Side chains at the interface between an antibody Fv and a MoaD/ThiS family protein

The surface we are looking at belongs to a MoaD/ThiS family protein from Chloroflexota. Our binder, an antibody Fv, covers the face of several strands, the loops and helical residues beside them, and part of the C-terminal tail.

The target sequence is: MRVTLFANFREHAGVKSFDLDLPACTTVQQAVEAIIQRYPALRRHWLNEAGEIHAHVHIFVNGEEYLTLPEAERTLLQPQDSLDFFPPVAGGQL

The starting binder is: VH: EVKLEESGGGLVQPGGSMKLSCVASRFSETFPIINWVRQSPEKGLEWVAQIKSKANNYATHYAESVKGRFTISRDDSKSSVYLQMNNLRAEDTGIYYCTGILYDNWGQGTLVTVSA VL: DIVMTQAAPSVPVTPGESVSISCRSSKSLSNSKSDDLLYWFLQRPGQSPQLLIYRASIRASGVPDRFSGSGSGTAFTLRISRVEAEDVGVYYCMQLLRKPFTFGAGTKLELK

The two are predicted to dock like this:
Amino acid sequence: MRVTLFANFREHAGVKSFDLDLPACTTVQQAVEAIIQRYPALRRHWLNEAGEIHAHVHIFVNGEEYLTLPEAERTLLQPQDSLDFFPPVAGGQL
Amino acid sequence: EVKLEESGGGLVQPGGSMKLSCVASRFSETFPIINWVRQSPEKGLEWVAQIKSKANNYATHYAESVKGRFTISRDDSKSSVYLQMNNLRAEDTGIYYCTGILYDNWGQGTLVTVSA
Amino acid sequence: DIVMTQAAPSVPVTPGESVSISCRSSKSLSNSKSDDLLYWFLQRPGQSPQLLIYRASIRASGVPDRFSGSGSGTAFTLRISRVEAEDVGVYYCMQLLRKPFTFGAGTKLELK
């Protein structure tokens, strides 16, 4: 599958994009954990102390936010899928 | 900072056509997915169309009110997304914004006026 | 389609007061994880919309803590404490659970 990191995640990992080969039946959560094993600096930005994905991290599966999918972090990924990671949203100035 | 900029708006008669553009200097690196949202006094803000990245085969989605009349497209070599609008109607009048997938970065908008 | 309703078209306010702006959806915006895909925007006069709150209650970076979002399911509230002059504009709610994404009609915040 194709993984793309955006904004500050590129700096933390030192890479813009890469291919990730994972077994069949890999979930979004499992892909997150596998990416962190390759790029450990991402852990504190992506996971809380309990290993749950931070609420303000945006993950898109084939251009759809994973939280809009029925299984959310348990969504099964396919080899042709794309996985995009965006950092916390910056608002406009008030 | 990377900015989105819309252009191509203007005055057009009902049944006419118009092509809008949305550009940014580092488009494919910052805006892999672009939405068009329009705004009118009568209907407020309306999501119009979306185009996904090359990784998603440039998949497109449309609001029902524009389906079959509008075509969203992109040219990554020109850092541009386009909205081809055909068979325009008075209810298509409004300010057209492009915005990214997080809706946290919007262009300034381009005005489209459909009037006899 | 999911219809978003902001019942109040405008709310007058005196600087320093607190105000609440309501938004309702025709269908639940909760996903299976109880996240609510409801967003709030401010549009100041002559400007583009700007994101204030995402996922019902999370402030976008740089948004002052006097802005807060609450609610779940079909009923949501944006609260603005200690309103300032720069808070004037139109506030929109938006659902991003299901295409077509839809907005409320807006609530204009006006100084008395």

Binder residues carry HC for the heavy chain or LC for the light chain, and unlabelled residues belong to the target. Numbering is sequential along each chain rather than following an antibody scheme. Nothing here comes from the bench: every structure and every outcome is a computed prediction. We build each mutant on the best design so far, the reference, and compare the two.

Mutant 1. As far as predicted binding goes, HC A55E/N56Q is beneficial. Both positions lie in CDR-H2. The longer glutamine keeps the hydrogen bond to S82 and the contact with N62, and also reaches G63, while the glutamate only grazes R2 and S82. The extra reach may be what helps, though the two replacements are not tested apart. We carry both forward.

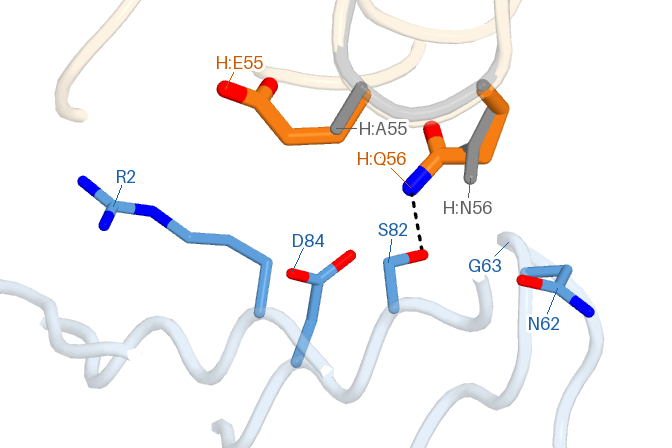
HC A55E/N56Q near target R2, N62, G63 and S82, with old side chains gray, new ones orange and target residues blue. The close-ups each come from a single predicted structure, whose polar contacts are dashed; only those that persist from model to model count as bonds in the text.

Mutant 2. For LC N31L/L37N, the prediction is a large regression from the reference. These replacements swap polar and nonpolar character in CDR-L1. Leucine at LC 31 lies against L67 and T68 but cannot make the old hydrogen bond to the L67 backbone. Asparagine at LC 37 trades packing on T68 for a hydrogen bond to E65. Farther off, HC P32 leaves F6 and F86, suggesting that the whole binder shifts.

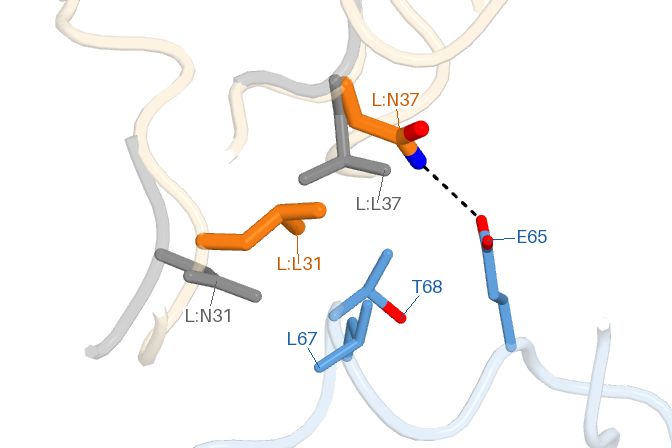
LC N31L/L37N beside target E65, L67 and T68.

Mutant 3. With HC E29N and LC Y54F/S61I, modelled binding is weaker than in the reference. HC 29, in CDR-H1, loses its salt bridge to K16 and its backbone hydrogen bond with R10. Framework position LC 54 keeps H56 and H58 but loses V89. In CDR-L2, isoleucine at LC 61 rests on P88, V89 and A90, without the former backbone pairing with V89 and G91. Any of these losses could contribute.

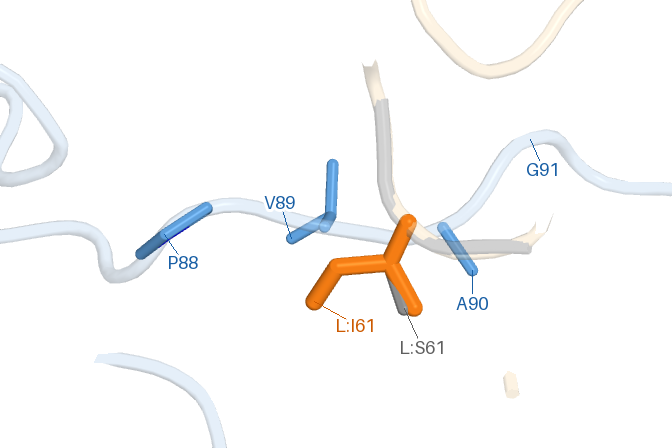
LC S61I with target P88, V89, A90 and G91.

Mutant 4. HC L102F with LC S61R is predicted to be strongly detrimental. Phenylalanine in CDR-H3 touches the same H58, F60, F86 and V89 as leucine, yet HC P32 comes away from F6 and F86. Perhaps the ring is too bulky to sit as leucine does. The arginine is also a suspect, since LC 61 again loses its backbone pairing with the tail.

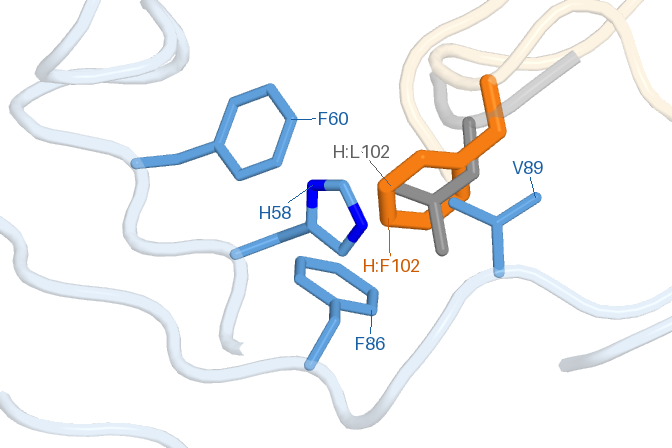
HC L102F among target H58, F60, F86 and V89.

Mutant 5. Next, LC Y54Q/A60L gives a computed step back from the reference. Glutamine hydrogen-bonds to H58, but gives up the tyrosine's broad contact with H56, H58 and V89. Nearby, LC R55 loses its links to H58 and E65. Leucine at LC 60 extends from V89 to A90 and G91, which apparently does not compensate.

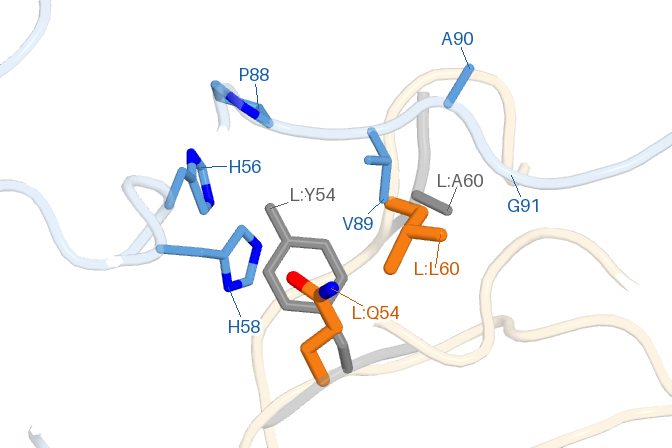
LC Y54Q/A60L near target H56, H58, V89, A90 and G91.

Mutant 6. In the mutant combining HC I101T and LC Y54N, expected binding is far weaker. In the reference, the CDR-H3 isoleucine sits on F60 and F86, and the tyrosine covers the two histidines and V89. Both become smaller and more polar, plausibly a poor match for those rings. The complex has no reliable predicted arrangement, so we cannot describe new contacts.

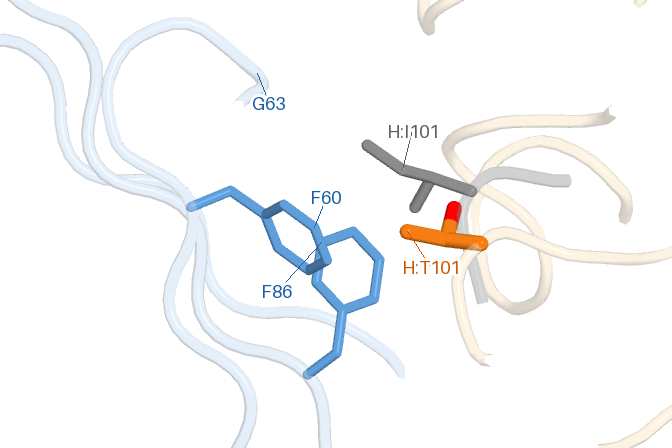
HC I101T with target F60, G63 and F86.

Mutant 7. For predicted binding, HC E29W with LC Y54S is very harmful. Tryptophan removes the charge that pairs with K16, and serine removes the ring that lies against H56 and H58. The binder's placement is again uncertain. Loss of the LC 54 ring is shared with the previous mutant, which makes it a likely contributor.

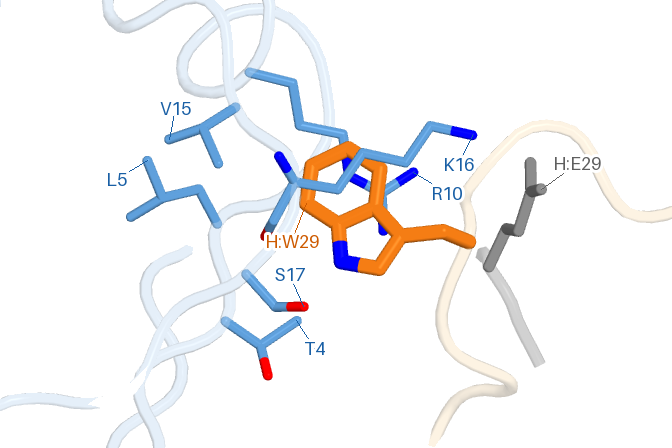
HC E29W, laid onto the earlier design's pose, near target R10 and K16.

Mutant 8. HC P32T/I33W comes out as a major regression in the calculation. Proline in CDR-H1 touches both F6 and F86, whereas threonine keeps only F6. Tryptophan adds F60 to the isoleucine's contact with G63, but HC K52 loses its hydrogen bond to the N62 backbone. The large ring may crowd that loop, while threonine covers the aromatic patch less well.

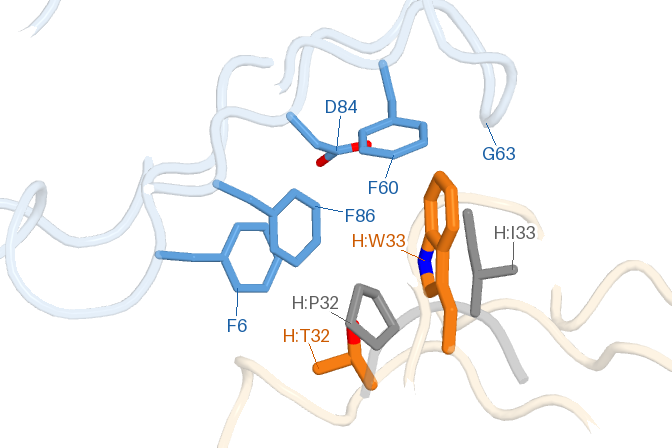
HC P32T/I33W beside target F6, F60, G63 and F86.

Mutant 9. With LC L37G/Y54N, the modelled association is much weaker than the reference's. Glycine leaves no side chain to cover T68, and asparagine is a small substitute for the tyrosine over H56, H58 and V89. No dependable binding geometry emerges, probably because two packing surfaces shrink at once.

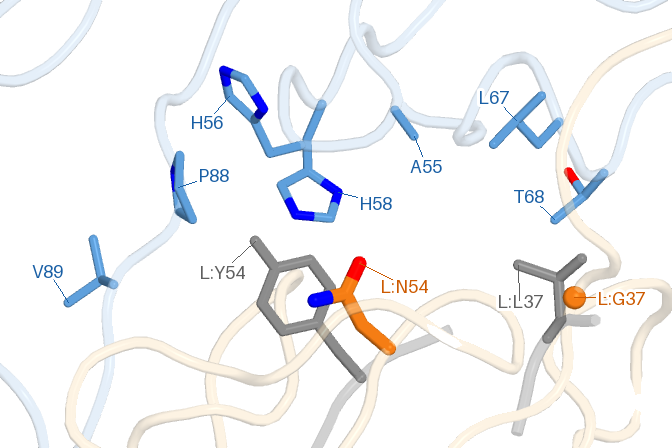
LC L37G/Y54N near target H56, H58, T68 and V89.

Mutant 10. As for computed binding, HC E29D with LC L37M/A60V is favorable. Aspartate preserves the interactions with R10 and K16. Flexible methionine keeps T68 and adds E65, and valine extends the V89 contact to A90. Elsewhere, HC Q56 gains a hydrogen bond to D84 and LC L97 meets T68, although two other packing contacts lapse. Modest changes that keep each site's chemistry seem to fit well together. All three enter the reference.

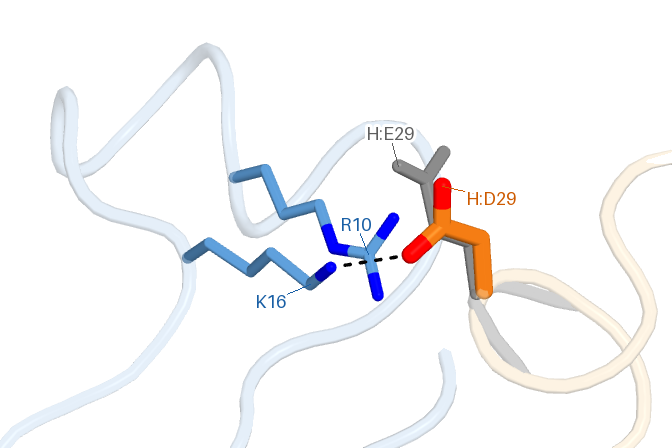
HC E29D with target R10 and K16.

Mutant 11. For HC D29L with LC N31T, we predict essentially no change from the reference. Leucine lies against K16, without the salt bridge or the backbone hydrogen bond with R10. Threonine touches L67, just as the asparagine now does. The charge at HC 29 therefore looks dispensable in this setting. We keep the reference as it is.

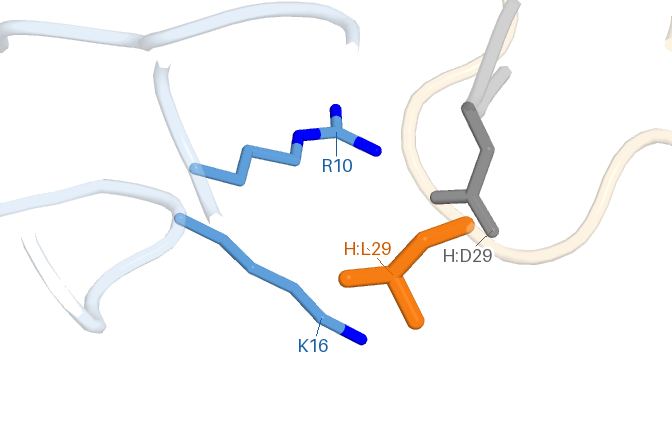
HC D29L with target R10 and K16.

Mutant 12. In HC I101Y/D104S, predicted binding falls far below the reference. Tyrosine still contacts F60 and F86, but its neighbor HC L102 loses F86, and HC Q56 loses its bond to D84. Serine keeps only a faint touch on V89, where aspartate makes firm contact. One reading is that the larger ring pushes CDR-H3 out of position.

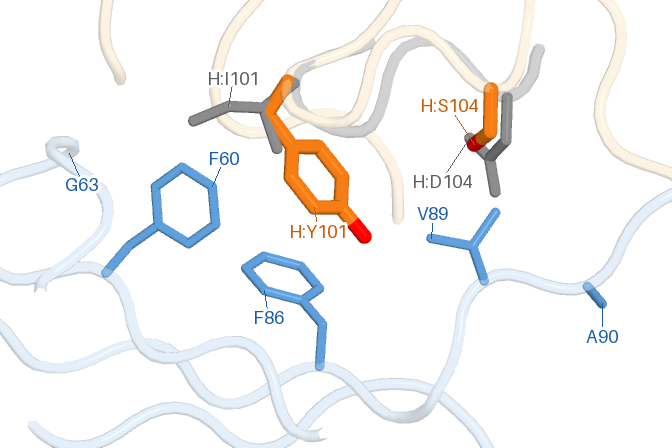
HC I101Y/D104S near target F60, F86 and V89.

Mutant 13. HC L102W with LC Y54D/I58M is expected to be severely detrimental to binding. Tryptophan puts great bulk where leucine fits among H58, F60, F86 and V89. Aspartate replaces the ring on H58 with a small charged group, and methionine replaces the isoleucine on A55. The prediction finds no trustworthy docking, so the causes remain entangled.

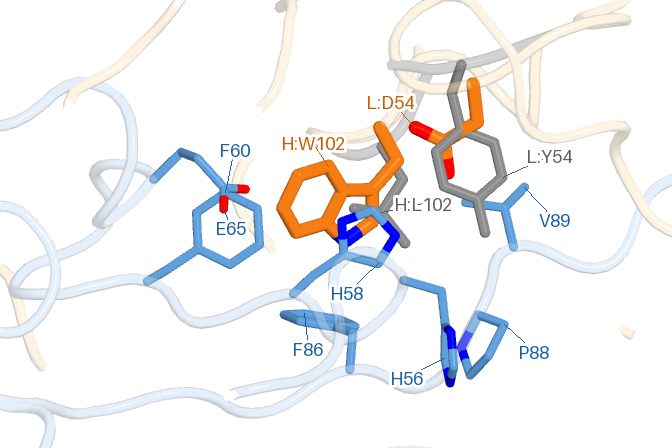
HC L102W and LC Y54D, laid onto the earlier design's pose, near target H58, F60, F86 and V89.

Mutant 14. Now HC N105F with LC R55I, which is a modelled regression from the reference. The CDR-L2 arginine hydrogen-bonds to the A55 backbone and lies along L67. Isoleucine, shorter and with no side-chain donor, scarcely reaches either. Phenylalanine, at a CDR-H3 position with no stable target contact, merely brushes Q93. A useful polar anchor seems to be exchanged for very little.

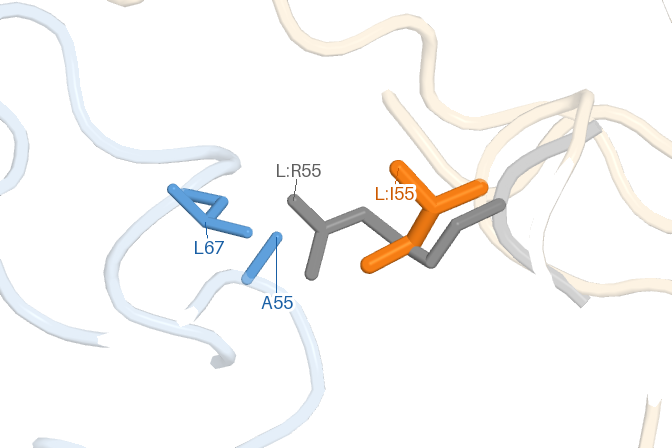
LC R55I beside target A55 and L67.

Mutant 15. With HC P32F and LC L97F, computed binding is stronger than in the reference. The heavy-chain phenylalanine keeps F6 and F86 and adds F60 and D84, spanning the aromatic patch. The CDR-L3 phenylalanine stays on T68, and LC N31 gains hydrogen bonds to the backbone of T68 and L69. The HC D29 salt bridge to K16 goes. Wider ring packing is an attractive explanation, though we cannot divide the credit. Both replacements are carried forward.

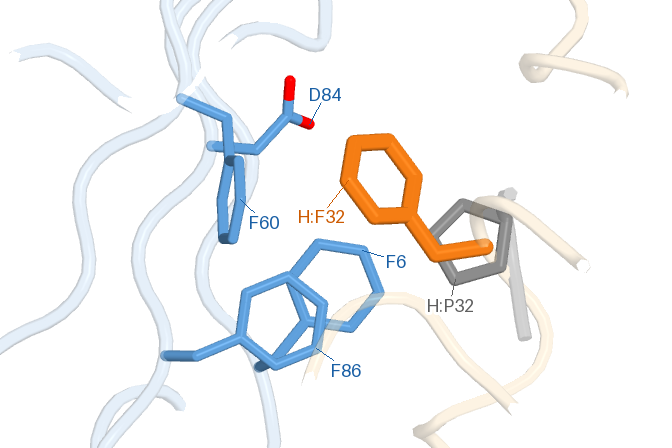
HC P32F among target F6, F60, D84 and F86.

Mutant 16. In terms of predicted binding, HC I101L with LC I58Y is unfavorable. Leucine touches F60 and F86, where isoleucine now touches only F60. Tyrosine in CDR-L2 keeps A55 but loses H56, and LC D35 leaves L67. These small shifts do not clearly explain the result.

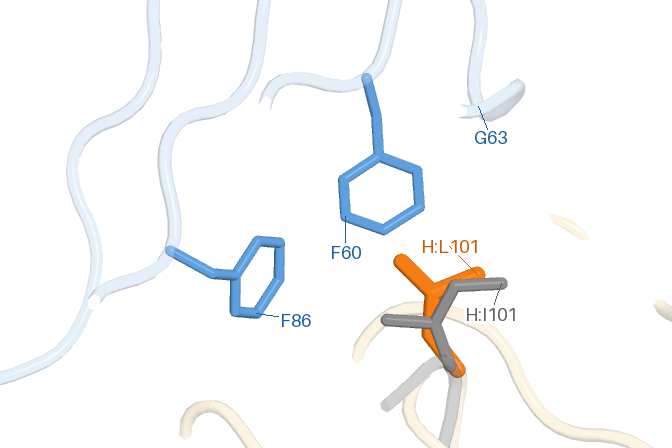
HC I101L with target F60, G63 and F86.

Mutant 17. For HC F32P/K54E with LC R98Q, the calculation gives a decline from the reference. Restoring proline gives up F60 and D84. Glutamine in CDR-L3 loses the arginine's hydrogen bond to the T68 backbone, and LC N31 loses its two backbone bonds as well. HC 54 makes no lasting contact either way. This fits a role for the HC 32 ring, but the light-chain losses could matter as much.

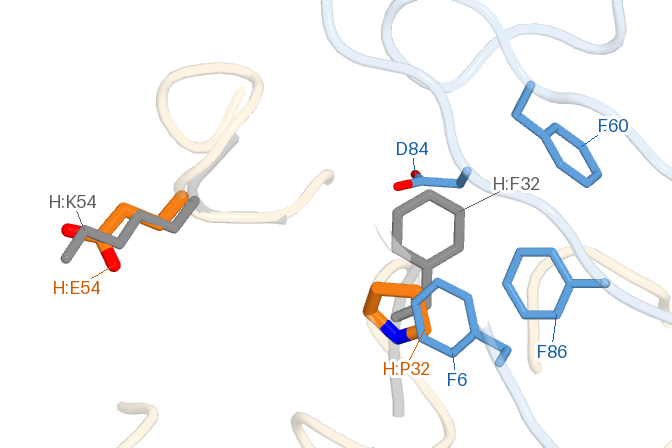
HC F32P/K54E with target F6, F60, D84 and F86.

Our best design overall is mutant 15, which carries HC E29D/P32F/A55E/N56Q and LC L37M/A60V/L97F. It is predicted to bind far better than the start, with a confidently modelled interface.

Its sequence is: VH: EVKLEESGGGLVQPGGSMKLSCVASRFSDTFFIINWVRQSPEKGLEWVAQIKSKEQNYATHYAESVKGRFTISRDDSKSSVYLQMNNLRAEDTGIYYCTGILYDNWGQGTLVTVSA VL: DIVMTQAAPSVPVTPGESVSISCRSSKSLSNSKSDDMLYWFLQRPGQSPQLLIYRASIRVSGVPDRFSGSGSGTAFTLRISRVEAEDVGVYYCMQLFRKPFTFGAGTKLELK

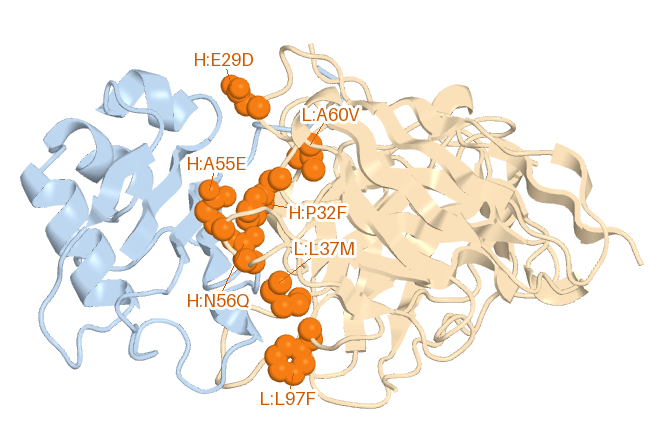
The whole final complex, with the target pale blue, the binder pale orange and side chains that differ from the start as orange spheres.

So what does this target want? Every mutant changes several residues, so these preferences are inferences. At the center, the predictions favor hydrophobic cover for F6, F60, F86 and H58: phenylalanine at HC 32, isoleucine at HC 101, leucine at HC 102 and tyrosine at LC 54. Around T68, they favor substantial nonpolar side chains, methionine at LC 37 and phenylalanine at LC 97.

At the rim, they favor polar side chains with reach. HC Q56 bonds to S82 and D84, HC K52 and LC K99 pair with E64, and LC R55 engages E65 and the backbone of A55 and V57. LC N31 and LC R98 hold the backbone around T68. HC D29 ends up paired with R10, though its charge appears negotiable.

The predictions argue against aromatic bulk at HC 33, 101 and 102, against small or polar residues at LC 37, and against large ones in place of LC S61. Above all, they favor keeping LC Y54: every mutant that replaces it fares worse, and those with asparagine, serine or aspartate there lose any reliable predicted placement on the target.